# Mutations in an antibody Fv designed against a Pseudomonas carrier domain-containing protein

The target is a carrier domain-containing protein from Pseudomonas.

Target sequence: MSQQQIAQWLREHLAGLLKLDLAQVDSALAFDEYGVASRDAVGMIGELGEWLERELDPALVYDYPSIDELSNHLSTLTRAEP

Starting Fv, with heavy chain (HC) and light chain (LC) each numbered sequentially: VH: QVQLLESGGGLVQPGGSLRLSCAASGFTFSDYAMSWVRQAPGKGLEWVSGIRENGGSTYYADSVKGRFTISRDNSKNTLYLQMNSLRAEDTAVYYCARNILPKSQSRIFAYWGQGTLVTVSS VL: QSVLTQPPSASGTPGQRVTISCSGSSSNGVSLLVSWYQQLPGTAPKLLIYKDDQRPSGVPDRFSGSKSGTSASLAISGLQSEDEADYYCSAMDLILDALVFGGGTKLTVL

The predicted pose of the binder on its target:
């Protein structure tokens, strides 16, 4: 999965969660600055892990708290494939 | 080396106000979320307030909501806590604490100041 | 609000292994990012363990952390007299977007 594919998934998830158009989603803004509750942010990591077919640490949302930061980090994990 | 130096503590009457400062050095202050943690004499630790690295979000324990305001001035490398409507139960040593990683909201505190004592008494 | 329960005291003799528990309340949601702090008398707390089981640089490997469900433990092997201190766990409260500390455990080395 590329960073762009992961970022697009996250944009769509946040747009649905917050009832926003995709154009209203700022990929650089932190999830908590959107007003996303910690419970919903942790749930998003679980759903993202299901989509990636990979078990993700729910604490990732606190270390990489924006679409840009999280998608960049997760794309580096897929680059380790031989 | 990372240094955090609190100041502004002292004796104040109930209902009074104090402003605490925490001077930061040895790291890029604007990269790190910061918190205040207090400890009443002979008691345990209590997280009081936190603020994002850019000041864009602030957080408070229920015990201080509406009375305390956290802020930061990244141009001066300084964290603040404005404490209003002080009560006897606010008596504590107040610590400034820095998060372990830049831009993280995990509230894991690798660096602490030495603390400043606030005493609220008649 | 989540409550993190620690025993108020613990004790051991030099060379022994001691564990200190930290139990979360099930009524307040999931507790994440368990950390442990050591506080020597008259000093600021020092981080011993973060993210449940990770040690920062400079913390001896005789300190270890673990978590199972809503319960976490700090283990100190090869107990030394300088380990006599107060120990605090902390975790995120996901419902309140707050950090919670346990009540603390006073460890006595006999």
């Amino acid at each position: 999965m590329s960073q762009q594919q992961i970022a697009q998934w996250l944009r769509e998830h946040l747009a649905g969660l917050l009832k926003l158009d995709l154009a209203q989603v700022d990929s650089a803004l932190a999830f908590d600055e959107y007003g996303v509750a910690s419970r919903d942010a942790v749930g998003m990591i679980g759903e993202l892990g299901e989509w990636l077919e990979r078990e993700l640490d729910p604490a990732l949302v606190y270390d990489y708290p924006s679409i840009d930061e999280l998608s960049n980090h997760l794309s580096t994990l897929t680059r380790a494939e031989p | 080396q990372v240094q955090l130096l609190e100041s502004g503590g002292g004796l104040v009457q109930p209902g009074g106000s104090l402003r605490l400062s925490c001077a930061a050095s040895g790291f890029t202050f604007s990269d790190y979320a910061m918190s205040w943690v207090r400890q009443a004499p002979g008691k345990g630790l209590e997280w009081v307030s936190g603020i994002r690295e850019n000041g864009g979000s602030t957080y408070y324990a229920d015990s201080v909501k509406g009375r305390f305001t956290i802020s930061r001035d990244n141009s001066k490398n300084t964290l603040y806590l404005q404490m209003n409507s002080l009560r006897a139960e606010d008596t504590a040593v107040y610590y400034c604490a820095r998060n372990i990683l830049p831009k993280s909201q995990s509230r894991i505190f690798a660096y602490w100041g030495q603390g400043t004592l606030v005493t609220v008494s008649s | 609000q989540s409550v993190l329960t620690q025993p108020p005291s613990a004790s051991g003799t030099p060379g022994q292994r001691v564990t200190i528990s930290c139990s979360g309340s099930s009524s307040n949601g999931v507790s994440l990012l368990v950390s442990w702090y050591q506080q020597l008398p008259g000093t600021a707390p020092k981080l011993l363990i973060y993210k449940d089981d990770q040690r920062p640089s400079g913390v001896p490997d005789r300190f270890s952390g673990s978590k199972s469900g809503t319960s976490a433990s700090l283990a100190i092997s090869g107990l030394q007299s300088e380990d006599e201190a107060d120990y605090y766990c902390s975790a995120m409260d996901l419902i309140l977007d707050a950090l919670v500390f346990g009540g603390g455990t006073k460890l006595t080395v006999l």

All structures and binding changes described here are computational predictions rather than experimental observations.

## 1. HC S106N

HC S106N is predicted to diminish binding relative to the starting design, the first parent. HC Ser106 only grazes target Tyr62 and Asp63, and the variant cannot be placed reliably on the target. The contacts do not explain the loss, although room for a larger side chain may be limited.

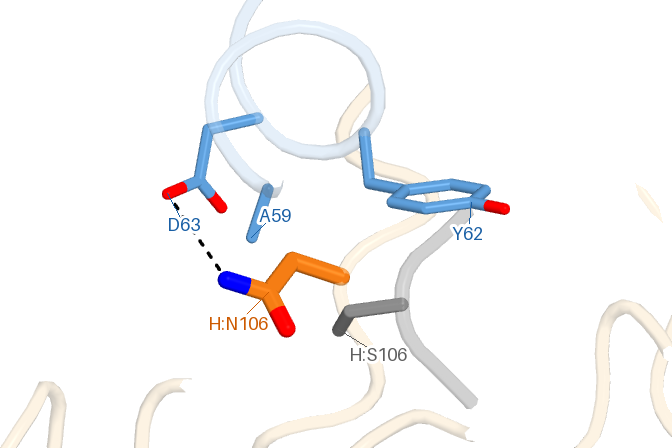
HC S106N near target Ala59, Tyr62 and Asp63, with the old side chain gray, the new one orange and target residues blue. These views use one predicted model apiece and draw its polar contacts as dashes; only those that persist from model to model count as bonds in the text.

## 2. HC G56Y and LC L94V

Combining HC G56Y with LC L94V leaves predicted binding essentially unchanged, and the parent is retained. HC Gly56 lightly touches target Glu33, whereas tyrosine finds no consistent partner. LC Leu94 rests against target Ser38 and Val42; valine instead makes a backbone-to-backbone hydrogen bond with target Arg39, possibly offsetting the lost packing.

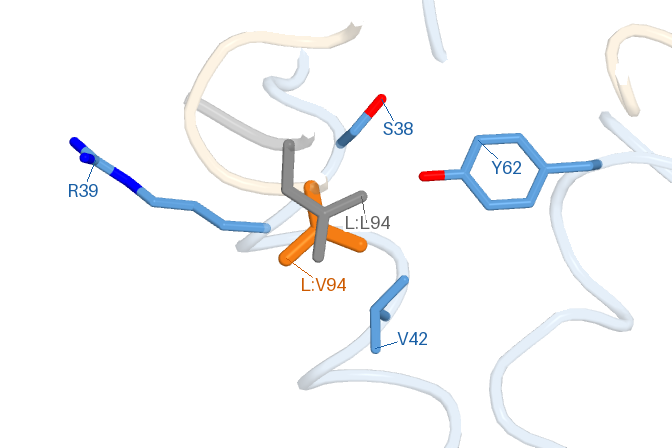
LC L94V with target Ser38, Arg39, Val42 and Tyr62.

## 3. HC G56R and HC S104D

The variant carrying HC G56R and HC S104D ranks far worse. Its binding geometry is uncertain. In the parent, HC Ser104 hydrogen-bonds to target Asp63 and the backbone of target Tyr62, while HC Gly56 makes little contact. Repulsion between the new aspartate and target Asp63 is plausible, but the arginine may also contribute.

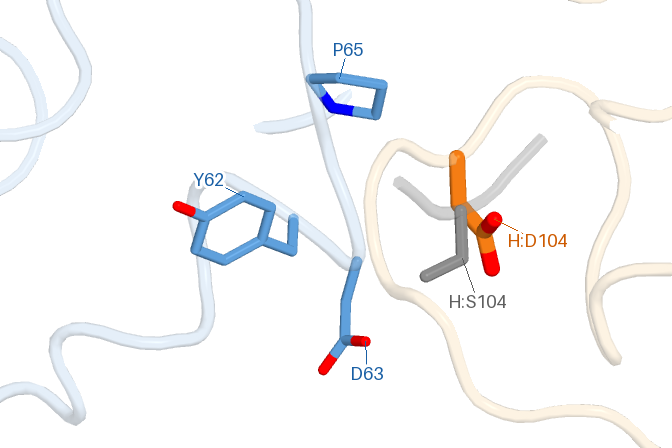
HC S104D with target Tyr62, Asp63 and Pro65.

## 4. HC S106V

HC S106V is expected to hurt binding. Valine replaces the small polar serine beside target Tyr62 and Asp63, and no dependable complex emerges. Since both asparagine and valine rank below serine, size may matter more here than polarity.

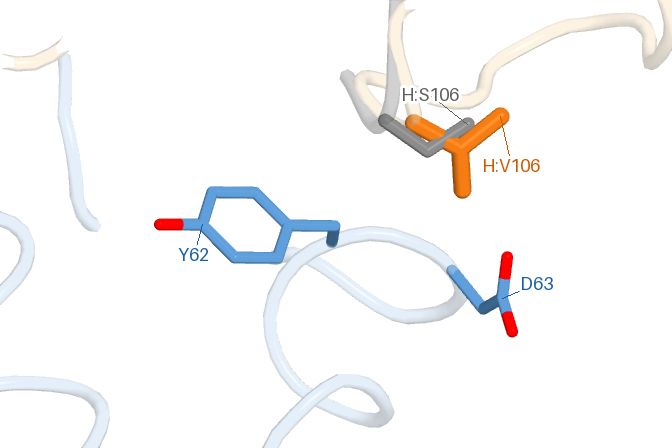
HC S106V beside target Tyr62 and Asp63.

## 5. HC R52G and HC L101Q

Together, HC R52G and HC L101Q are predicted to diminish binding. HC Arg52 forms a salt bridge with target Asp32 and lies against target Glu33, whereas HC Leu101 hardly reaches target Asp63. Losing the arginine is the likelier cause, though the mutations are not separated and the variant's placement is unresolved.

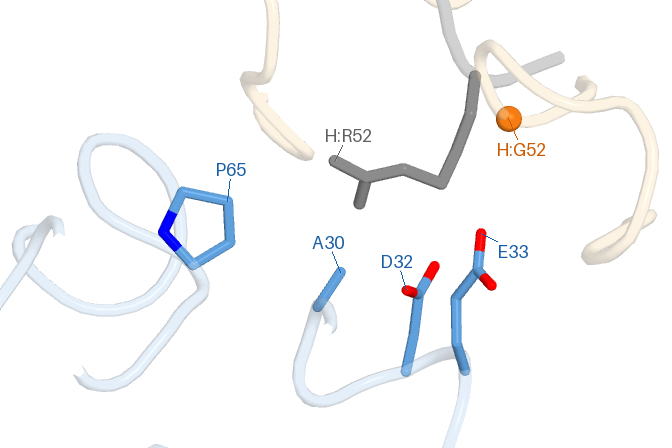
HC R52G with target Ala30, Asp32, Glu33 and Pro65.

## 6. LC L33I

LC L33I ranks worse than the parent. LC Leu33 nestles against target Ala59 and Tyr62, but the isoleucine variant has no well-defined bound arrangement. The two side chains are isomers, so branching next to the backbone may suit this site poorly.

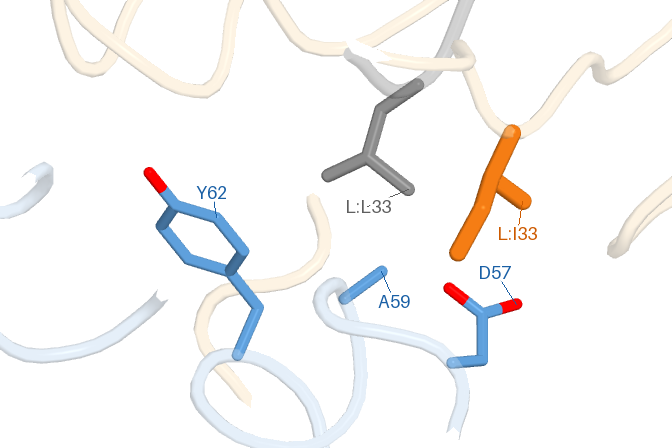
LC L33I with target Asp57, Ala59 and Tyr62.

## 7. HC Q105T

HC Q105T is predicted to boost binding, and this variant becomes the parent. Glutamine and threonine make the same main-chain hydrogen bond to the backbone of target Tyr62, so no new contact accounts for the gain. The branched threonine may help hold CDR-H3 in a suitable conformation.

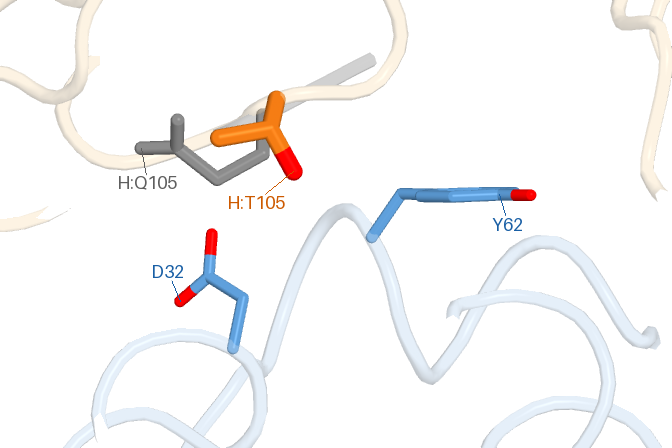
HC Q105T with target Asp32 and Tyr62.

## 8. HC S106W

HC S106W is expected to hurt binding severely. A bulky indole replaces the serine that skims target Tyr62 and Asp63, and the complex can no longer be modelled with confidence. The large penalty is consistent with a cramped site.

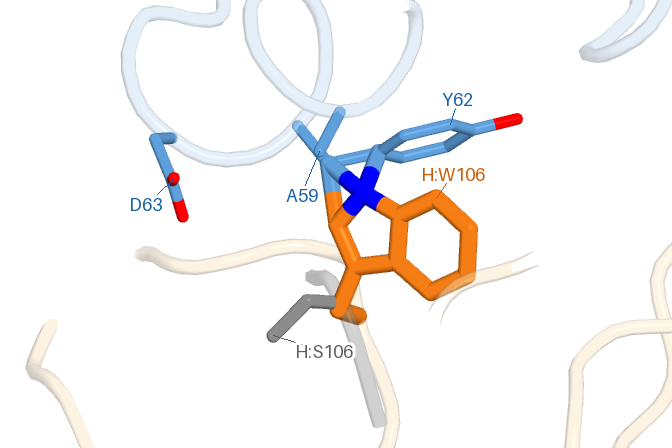
HC S106W near target Ala59, Tyr62 and Asp63.

## 9. HC T105S

With HC T105S the design ranks worse, so threonine stays. Serine preserves both the hydroxyl and the backbone hydrogen bond to target Tyr62. This points to threonine's methyl group, which may act by restricting the loop's flexibility.

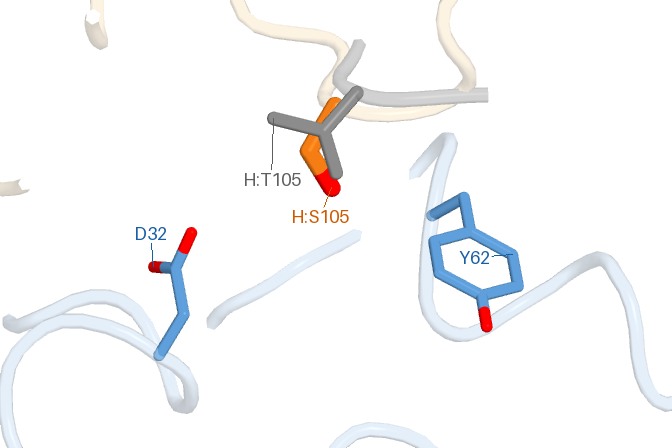
HC T105S with target Asp32 and Tyr62.

## 10. HC N54T and HC S57A

HC N54T and HC S57A are jointly expected to help, and both are carried forward. HC Thr54 keeps the hydrogen bond that asparagine makes to target Glu33. HC Ala57, lacking a hydroxyl, trades serine's hydrogen bond to the backbone of target Asp32 for packing against that residue. These compact side chains may fit the acidic patch better, but neither can be credited alone.

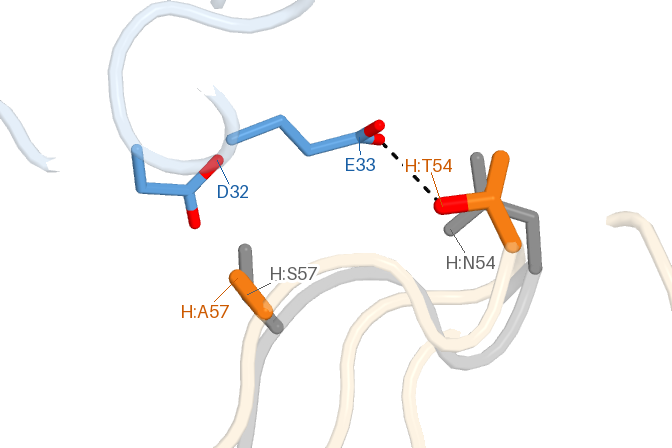
HC N54T and HC S57A with target Asp32 and Glu33.

## 11. HC K103R

HC K103R is predicted to boost binding and enters the parent. Arginine retains lysine's salt bridge with target Glu69 and adds packing against target Pro65 and Glu69. Its broad, flat guanidinium group probably covers this surface more fully while supplying the same charge.

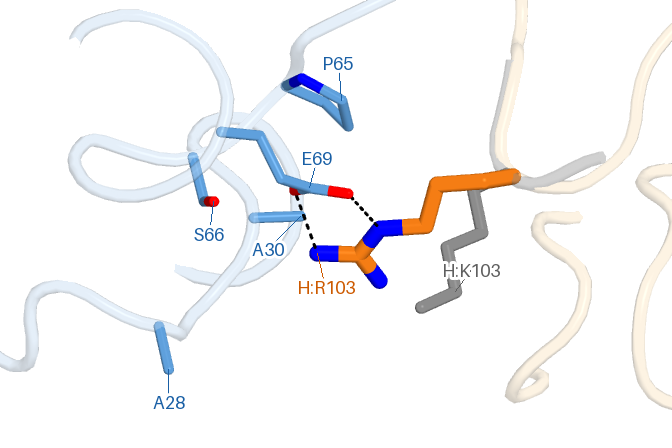
HC K103R with target Ala28, Ala30, Pro65, Ser66 and Glu69.

## 12. HC S106D and LC M92N

Pairing HC S106D with LC M92N is predicted to diminish binding sharply. The variant yields no trustworthy complex, but the parent suggests two possible causes. Aspartate would bring negative charge to where HC Ser106 brushes target Asp63, and the shorter, polar asparagine would replace LC Met92, which leans on target Tyr62.

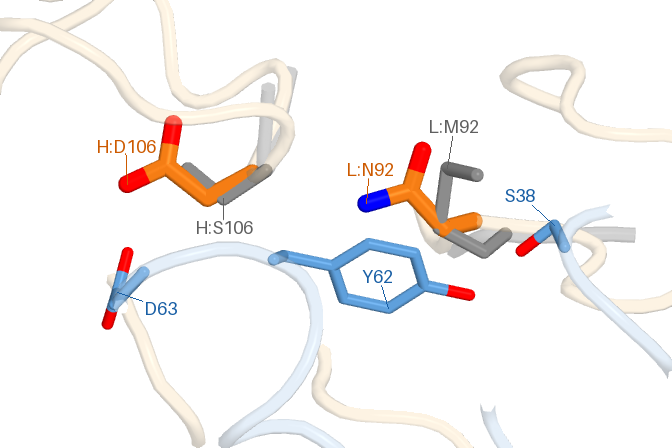
HC S106D and LC M92N, superimposed on the parent's pose, with target Ser38, Tyr62 and Asp63.

## 13. LC M92V

LC M92V ranks about level with the parent, which keeps its methionine. Both side chains sit against target Tyr62, suggesting that a smaller aliphatic residue is sufficient for this contact.

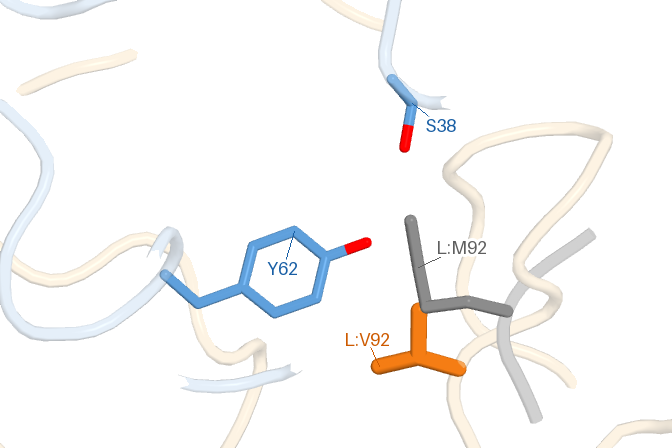
LC M92V with target Ser38 and Tyr62.

## 14. HC G56Q and LC M92F

HC G56Q combined with LC M92F ranks far worse. Locally, both add contact: HC Gln56 presses against target Glu33, which glycine scarcely reaches, and LC Phe92 meets target Ser38 as well as Tyr62. However, HC Arg52 loses its packing against target Ala30, Glu33 and Pro65. One or both larger side chains may therefore disturb a more valuable interaction.

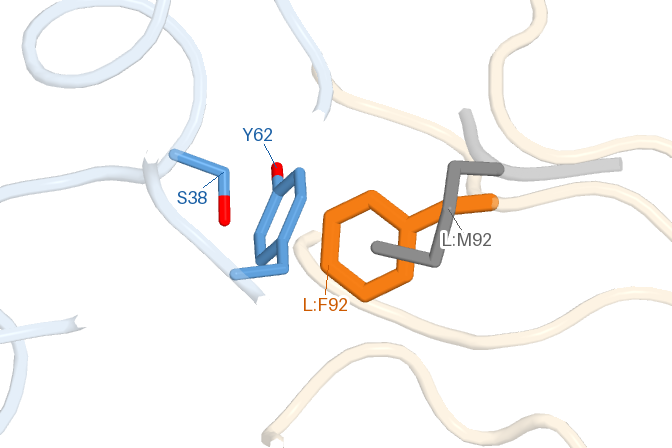
LC M92F with target Ser38 and Tyr62.

## 15. HC L101D and LC L33H

HC L101D and LC L33H together are expected to help binding, and both are kept. LC His33 exchanges leucine's nonpolar contact with target Ala59 for a hydrogen bond to target Asp57. HC Asp101 places a like charge near target Asp63, which leucine only grazes. The new hydrogen bond may outweigh that repulsion, but the separate effects are unknown.

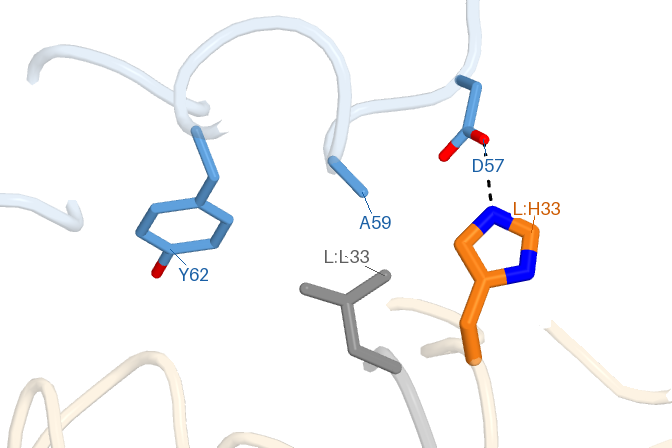
LC L33H with target Asp57, Ala59 and Tyr62.

## Final design and target preferences

The best design carries HC N54T, S57A, L101D, K103R and Q105T together with LC L33H. It ranks far better than the starting Fv, and its interface is predicted with confidence.

Final sequence: VH: QVQLLESGGGLVQPGGSLRLSCAASGFTFSDYAMSWVRQAPGKGLEWVSGIRETGGATYYADSVKGRFTISRDNSKNTLYLQMNSLRAEDTAVYYCARNIDPRSTSRIFAYWGQGTLVTVSS VL: QSVLTQPPSASGTPGQRVTISCSGSSSNGVSLHVSWYQQLPGTAPKLLIYKDDQRPSGVPDRFSGSKSGTSASLAISGLQSEDEADYYCSAMDLILDALVFGGGTKLTVL

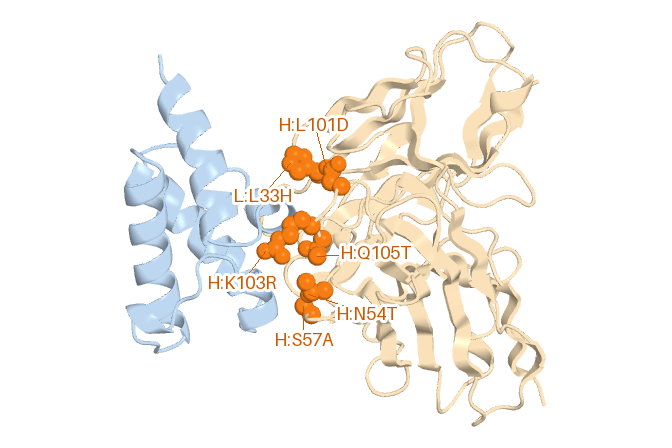
The final complex, with the target pale blue, the binder pale orange and side chains that differ from the start as orange spheres.

The predictions favor a binder that meets the target's acidic residues with positive charges and hydrogen bonds. In CDR-H2, HC Arg52 forms a salt bridge with target Asp32, HC Tyr59 hydrogen-bonds to it and HC Ala57 lies against it, while HC Thr54 hydrogen-bonds to target Glu33. Arginine is preferred over lysine at HC 103, opposite target Glu69. HC Ser104 and LC Lys51 engage target Asp63, and LC His33 provides a polar partner for target Asp57.

Around target Tyr62, the preference is for compact polar residues in CDR-H3, namely HC Ser104, Thr105 and Ser106, and for aliphatic packing from LC Leu94 and methionine or valine at LC 92.

The predictions argue against enlarging HC Ser106, serine at HC 105 and isoleucine at LC 33. On the weaker evidence of paired mutations, they also disfavor removing or displacing HC Arg52, aspartate at HC 104, and asparagine or phenylalanine at LC 92. Added negative charge near target Asp63 is not always prohibitive, as HC Asp101 shows, and extra local contact need not improve predicted binding when packing is lost elsewhere.